Q: One glutamate on a helix of this target, a DUF3203 domain-containing protein from Pseudomonas, is surrounded by side chains from the binder, a nanobody.

The target sequence is: MALWKIVFSRHNNTDVLMLDADSAPDVEQASKALLAHARVHFERQEADIDAQPEQTPAVRLAECYGITLTGIARSE

The starting nanobody is: QLQLVESGGGLVQAGGSLRLSCTASGSTFRMGWFRQGPGKEREFVAYINVTVGYTYYADSVKGRFTISRDNAKNTLYLQMNSLKSEDTAVYYCAASPGGSVEFSVWGKGTRVTVSS

The two are predicted to dock like this:
């Protein structure tokens, strides 16, 4: 079990979500974790994304929360 | 300051095509087009999220209009096909800087007239 930094940009600010995982999360895993985090911690922006079917976590992060994943790194 | 410069408006016959351009002077998060017809409120046409390529269109233009962007030129396009008289309007380019989905920067507009 290792601690991973999920680095992201929101409204021109850089921030980090810490995630415990046995191996490096891939982009999809990191984006899903970040989306779950964002739903709890950030205001959802009004967007018409629900009028279009099945969007990736990365698209939902950008459109609903203004978030772009910028890096995944081991903390220790 | 982020600035937007539109071009490409003009007079076109119904059924014709026209391409609008909008060049941005700086980085953007969303870029889009709005329009205001005679005696009407401004309405949304289409936008693109430049970071992830997501596009969204108003129902009235789906299938006829295509929004796209040339990253190298920092230029937004609106290809308008199968134009109808109800597409007559002043078309405004708009942008959201800094990760916001709210459009806060606006161009001066370019007039499109569709004649029957």
């Amino acid at each position: 079990m290792a601690l991973w930094k999920i680095v992201f940009s929101r409204h021109n600010n850089t921030d980090v979500l810490m995630l415990d995982a046995d191996s490096a999360p891939d982009v999809e895993q990191a984006s899903k974790a970040l989306l779950a985090h964002a739903r709890v911690h950030f205001e959802r922006q009004e967007a018409d994304i629900d009028a279009q079917p099945e969007q990736t976590p990365a698209v939902r992060l950008a459109e609903c929360y203004g978030i772009t994943l910028t890096g995944i790194a081991r903390s220790e | 300051q982020l600035q937007l410069v539109e071009s490409g408006g003009g007079l076109v016959q119904a059924g014709g095509s026209l391409r609008l351009s909008c060049t941005a002077s700086g980085s953007t998060f969303r870029m889009g087009w709005f329009r205001q017809g005679p005696g009407k409120e401004r309405e949304f046409v289409a936008y693109i999220n430049v970071t992830v390529g997501y596009t969204y269109y108003a129902d009235s233009v789906k299938g006829r209009f295509t929004i796209s962007r040339d990253n190298a030129k920092n230029t937004l396009y609106l290809q308008m096909n199968s134009l109808k008289s109800e597409d007559t309007a002043v078309y405004y380019c708009a942008a959201s800087p800094g990760g916001s989905v709210e459009f806060s920067v606006w161009g001066k507009g370019t007039r499109v007239t569709v004649s029957s």

How do they meet?

A: These structures and outcomes are all computed, and none has been checked by experiment. Numbering runs sequentially along each chain, without an antibody scheme. That glutamate is Glu63, touched by the binder's Arg30, Tyr47, Asn49 and Tyr54. The target also offers Val59 and Ala62 on the helix, and an acidic loop from Gln45 to Gln52. Each variant is compared with the reference, the best design so far.

Q: Take R30Y with V52M. Binder Arg30 forms a salt bridge with target Glu63, and Val52 rests against the target's Val59 and Ala62. True or false: variant and reference are expected to bind about equally?

A: False; predicted binding is worse. No reliable pose emerges. Losing the charge pair or crowding the helix could be responsible, but the two mutations cannot be separated.

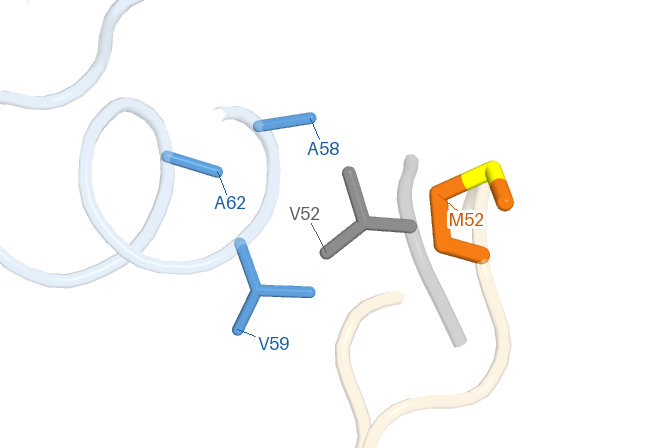
V52M overlaid on the reference pose, with the old side chain gray, the new one orange, and target Ala58, Val59 and Ala62 blue. These views use one predicted model apiece and draw its polar contacts as dashes; some don't hold up in repeat predictions, and the text doesn't count them.

Q: S100Y replaces a serine that only grazes target His11 and Gln45. Is predicted binding increased, decreased or unchanged?

A: Increased, and this becomes the reference. Tyr100 lies against target His11, which also gains a hydrogen bond from the binder's Gly99 backbone. The ring probably supplies surface that serine is too small to offer.

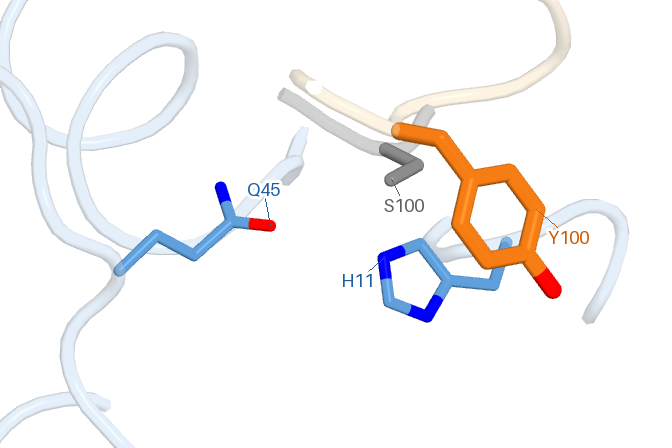
S100Y beside target His11 and Gln45.

Q: Suppose N49S and Y100W come together. Binder Asn49 hydrogen-bonds to target Glu63, and Tyr100 touches target His11. What happens?

A: Binding is expected to weaken greatly. The variant has no dependable placement, and this pair alone cannot show whether the shorter serine or the bulkier tryptophan is responsible.

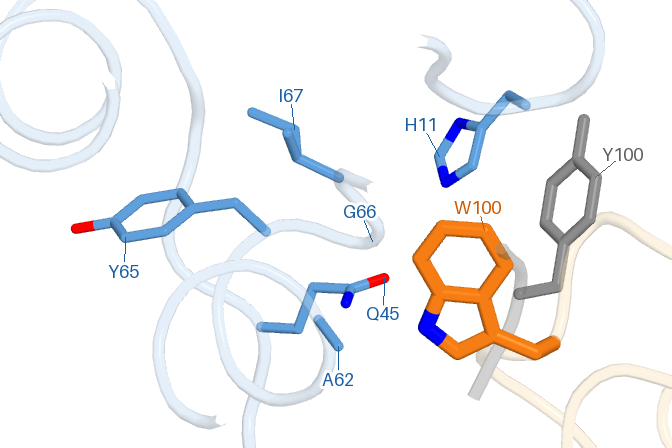
Y100W overlaid on the reference pose near target His11, Gln45 and Tyr65.

Q: Could N49L with G98P boost predicted binding? Asn49 bonds to target Glu63, while Gly98 shares a backbone hydrogen bond with target His11.

A: No, predicted binding falls sharply, with no trustworthy pose. Leucine cannot reproduce the amide's hydrogen bond, a plausible cost, though the proline's share is unknown.

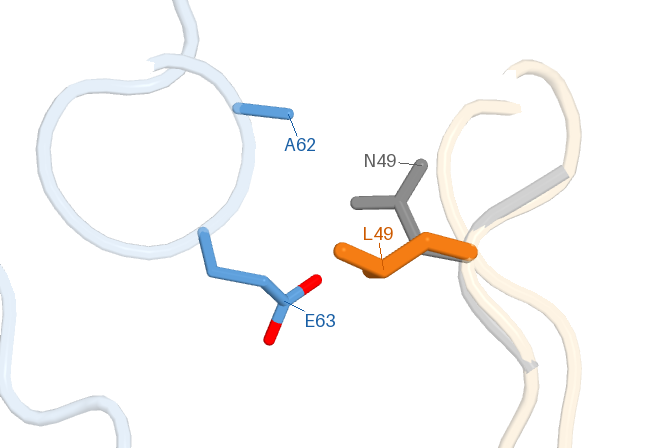
N49L on the reference pose, with target Ala62 and Glu63.

Q: N49S with Y56E changes the asparagine at target Glu63 and a tyrosine that hydrogen-bonds to target Asp48. Is it true that computed binding stays level?

A: No, it is predicted to be far worse. The new contacts are uncertain. Glutamate may be repelled by the acidic loop, but the serine could account for the loss too.

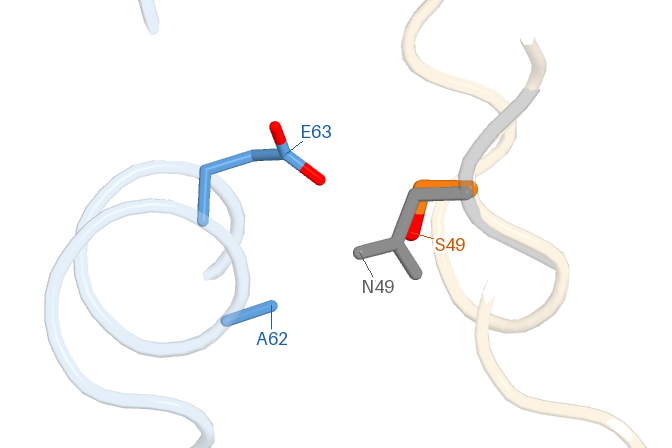
N49S superimposed on the reference pose beside target Ala62 and Glu63.

Q: How would you classify T51I, at a threonine that just brushes target Ala62 and Thr68?

A: As a decrease in predicted binding. Isoleucine trades a hydroxyl for hydrocarbon, but no clear pose results, and such faint original contacts do not explain the loss.

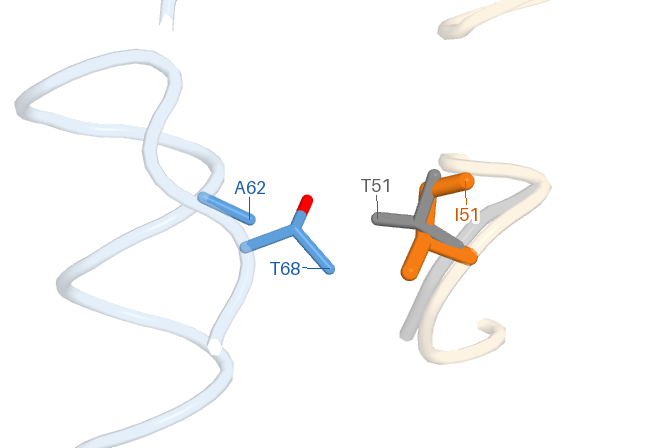
T51I on the reference pose, near target Ala62 and Thr68.

Q: What if F29L and Y47N are introduced? Phe29 covers target Ala62 and Gly66, and Tyr47 both leans on and hydrogen-bonds to target Glu63.

A: Modelled binding is much weaker. The binder cannot be placed with confidence. Removing two rings probably strips packing from around the helix, though neither mutation is isolated.

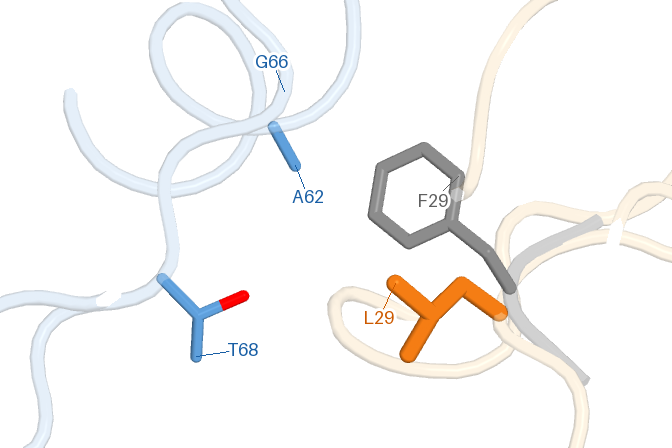
F29L overlaid on the reference pose, with target Ala62, Gly66 and Thr68.

Q: Could Y47E with Y100W strengthen predicted binding? These tyrosines contact target Glu63 and His11, respectively.

A: No, binding is predicted to fall severely, and the pose is unresolved. An acid beside target Glu63 should be unfavorable, although tryptophan may contribute.

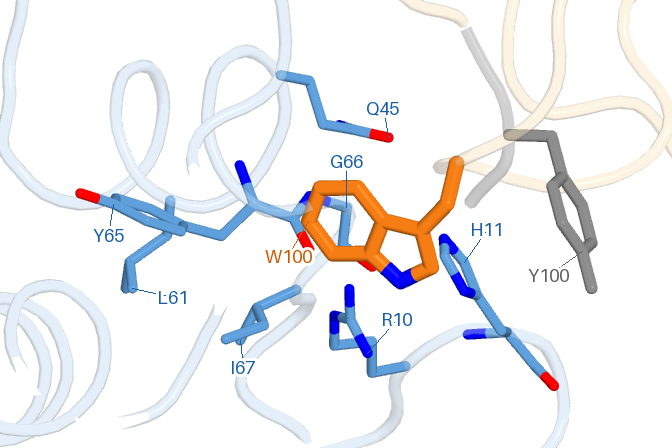
Y100W on the reference pose, near target Arg10, His11, Gln45 and Tyr65.

Q: E102K changes a glutamate with no consistent target contact. True or false: the variant is expected to bind much like the reference?

A: False; predicted binding improves, and the reference now carries S100Y and E102K. Lys102 lies against target Glu46 and Asp48, so the charge reversal plausibly suits this acidic loop. Binder Phe44 and Tyr47 gain contact with target Ile49, while binder Tyr54 leaves it and shifts its hydrogen bond to the backbone of target Gln52.

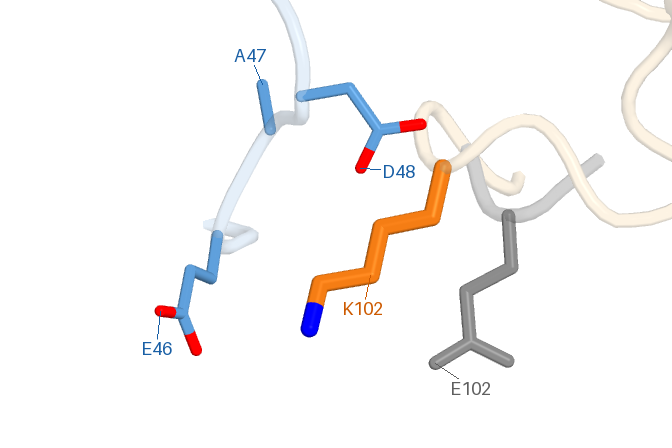
E102K with target Glu46, Ala47 and Asp48.

Q: Besides that bond, Tyr54 presses against target Val59 and Glu63. Does Y54Q raise computed binding, lower it or leave it alone?

A: It lowers predicted binding greatly, leaving no reliable pose. Glutamine can form hydrogen bonds, but probably cannot replace the ring's broad contact with the helix.

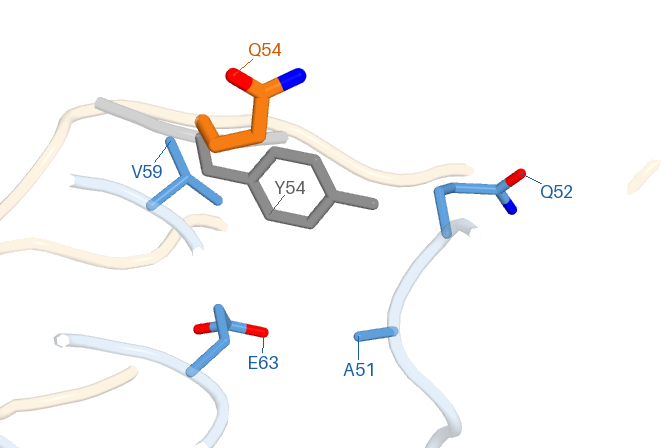
Y54Q on the reference pose, among target Ala51, Gln52, Val59 and Glu63.

Q: Suppose the mutation is F103V. Phe103 sits against target Asp48 and hydrogen-bonds to it through its own backbone. What follows?

A: A large loss of binding is predicted. The arrangement is uncertain, but valine retains the backbone group, so the ring may be providing packing or holding the binder's loop in position.

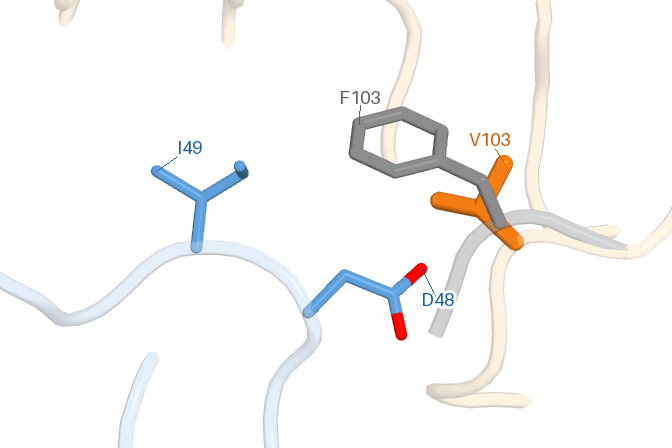
F103V overlaid on the reference pose beside target Asp48 and Ile49.

Q: Could N49S alone help, at the asparagine that hydrogen-bonds to target Glu63?

A: No, predicted binding drops steeply, without a convincing pose. Serine is probably too short to keep the bond. This mutation could thus explain the earlier losses that include it, leaving its partners' effects open.

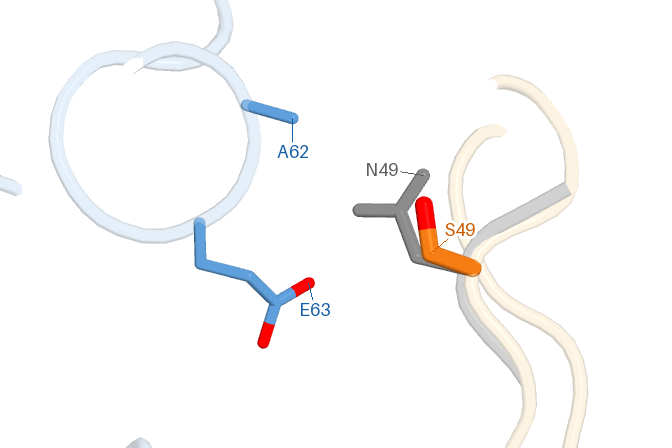
N49S on the reference pose, facing target Ala62 and Glu63.

Q: Y47R replaces the tyrosine that touches target Ile49 and bonds to Glu63. Is a claim of equal predicted binding true?

A: No, the variant is predicted to bind worse. Arg47 forms salt bridges with target Glu46, Asp48 and Glu63, and binder Arg30 adds one with Glu46. However, contacts around target Ile49 reshuffle, and binder Tyr54 loses its hydrogen bond. Extra charge pairs apparently cannot make up for the ring's fit.

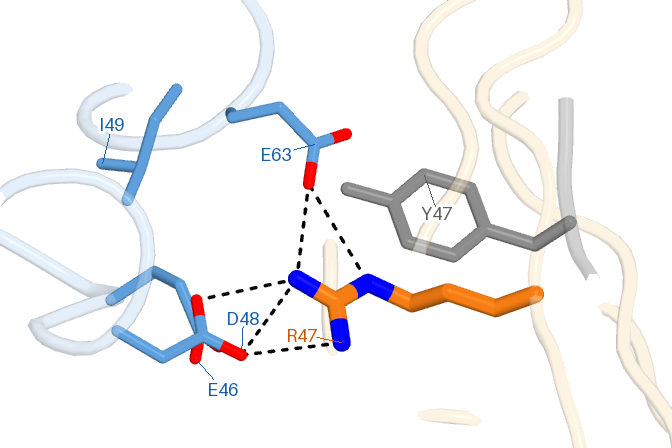
Y47R among target Glu46, Asp48, Ile49 and Glu63.

Q: Classify Y56R with G98P. Tyr56 now touches target Ile49 and hydrogen-bonds to Gln52, while Gly98 only skims target His11 and Asn12.

A: Predicted binding increases, and both mutations join the reference. Arg56 stays against target Ile49 and Gln52 and bonds to the backbone of Asp50, while Pro98 meets target Asn12. Binder Val101 gains a backbone hydrogen bond to target Gln45, though Lys102 leaves target Asp48. Arginine may suit the acidic surroundings and proline may stiffen the binder's loop, but neither can be credited alone.

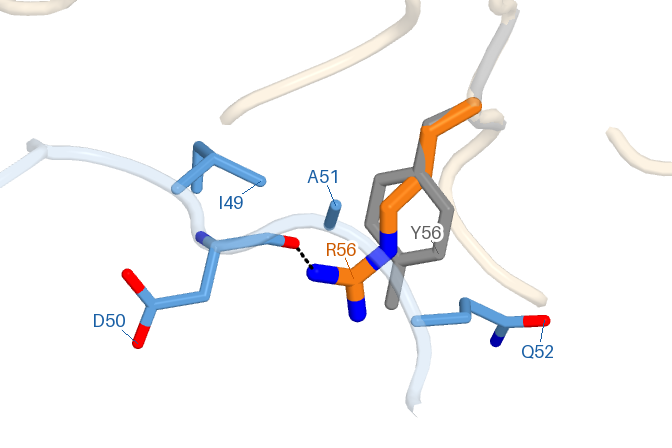
Y56R beside target Ile49, Asp50, Ala51 and Gln52.

Q: What would Y47N with Y100W do? Tyr47 spans target Ile49 and Glu63, and Tyr100 rests on target His11.

A: It is expected to weaken binding greatly. Trp100 still reaches His11, but Asn47 makes no lasting contact, and binder Arg30 and Phe44 lose hold of target Ile49. That points toward position 47 without proving it.

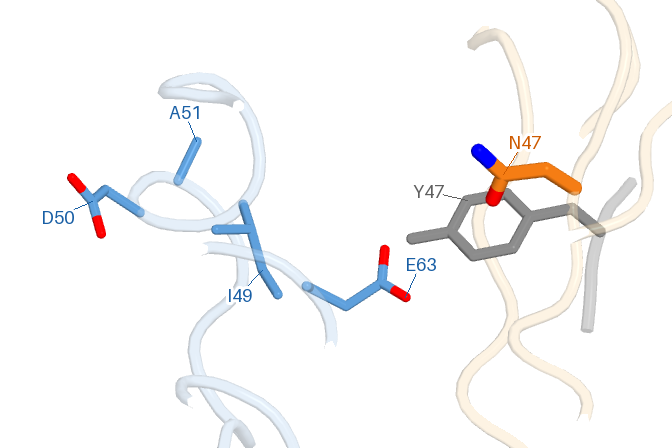
Y47N with target Ile49, Asp50, Ala51 and Glu63.

Q: Could V52S improve predicted binding, where valine nestles against target Val59 and Ala62?

A: No, computed binding declines. Ser52 makes only glancing contact with target Ala62 and Glu63, suggesting that a small polar group covers this nonpolar patch poorly.

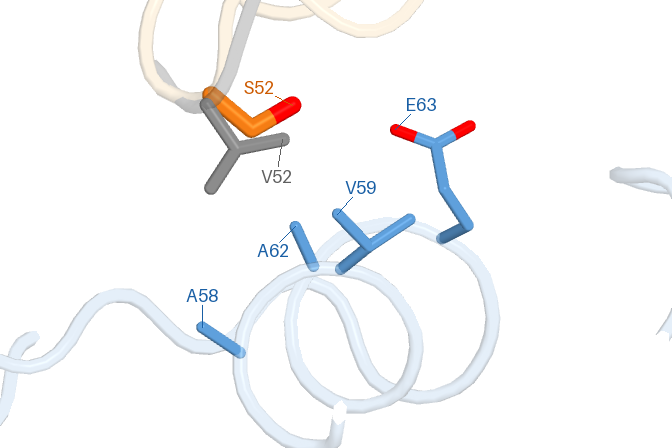
V52S near target Ala58, Val59, Ala62 and Glu63.

Q: Y54M replaces a ring touching target Ala51, Gln55, Val59 and Glu63 and bonding to the Gln52 backbone. True or false: modelled binding is about equal?

A: False; it is predicted to be far worse. Met54 keeps only target Val59 and Glu63. As with glutamine, a flexible chain seems a poor substitute for a ring bearing a hydroxyl.

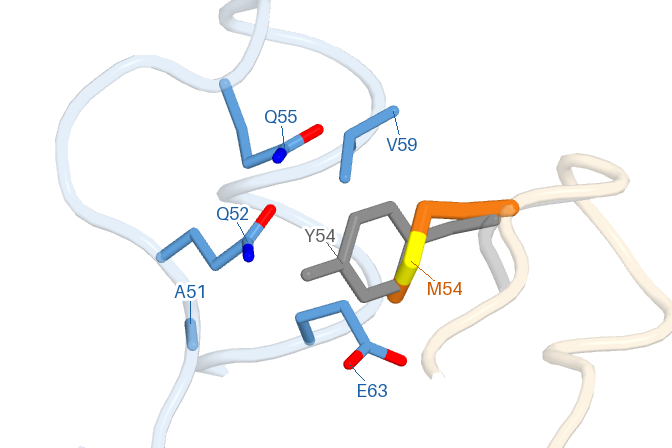
Y54M among target Ala51, Gln52, Gln55, Val59 and Glu63.

Q: Arg30 pairs with target Glu63 and bonds to the backbone of target Ile49. Is R30E expected to increase, decrease or preserve binding?

A: Predicted binding decreases sharply. There is no dependable pose, but the reversal probably turns attraction to Glu63 into repulsion.

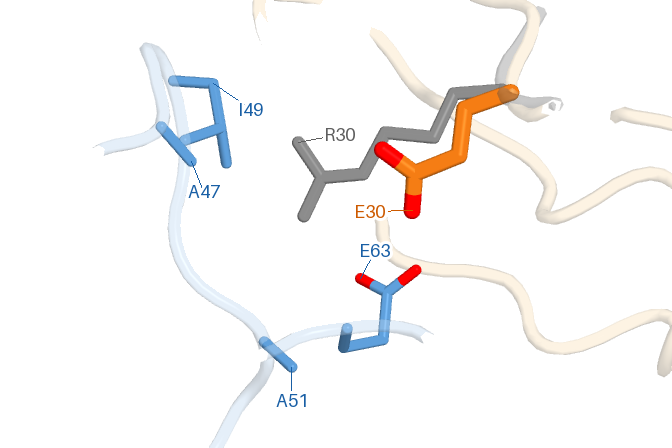
R30E on the reference pose, with target Ala47, Ile49, Ala51 and Glu63.

Q: Suppose T51I is made in the current reference, where the threonine still hardly reaches target Ala62 and Thr68. What happens?

A: Predicted binding changes little, so the reference stays. Binder Ile51 and Phe29 gain contact with target Thr68, while Pro98 loses target Asn12, perhaps an even trade. Its earlier loss suggests that this mutation's effect depends on the surrounding sequence.

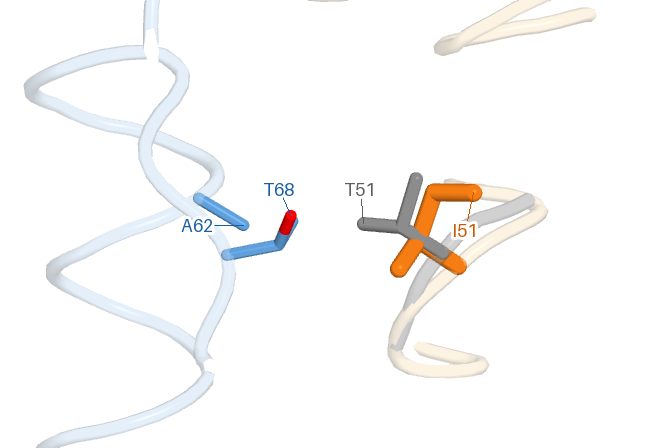
T51I beside target Ala62 and Thr68.

Q: Which design ranks highest overall?

A: The variant carrying Y56R, G98P, S100Y and E102K, with a confidently modelled interface and far better predicted binding than the start.

Its sequence is: QLQLVESGGGLVQAGGSLRLSCTASGSTFRMGWFRQGPGKEREFVAYINVTVGYTRYADSVKGRFTISRDNAKNTLYLQMNSLKSEDTAVYYCAASPPGYVKFSVWGKGTRVTVSS

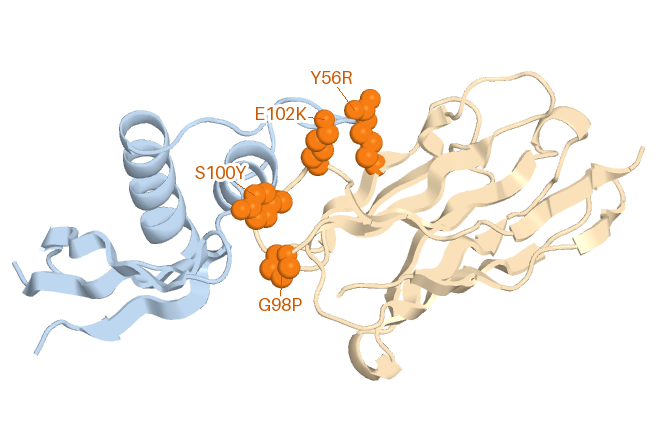
The whole final complex, with the target pale blue, the binder pale orange and side chains that differ from the start as orange spheres.

Q: What does this target want from a binder?

A: The predictions favor surrounding target Glu63 with a positive charge at binder position 30, an amide at 49, and tyrosines at 47 and 54. Nonpolar binder residues Val52 and Phe29 cover the neighboring surface, though Phe29 is never changed alone. Aromatic rings are favored at binder position 100, against target His11, and at 103, against target Asp48. Near the acidic loop, lysine is preferred to glutamate at binder position 102, and Arg56 with Pro98 is favored as a pair.

They argue against placing acids near the target's carboxylates, shortening the binder's Asn49, making Val52 small and polar, or giving up the rings at 47, 54 and 103. Positive charge appears useful only where it preserves the fit: at binder position 47, tyrosine is favored even over an arginine that forms salt bridges.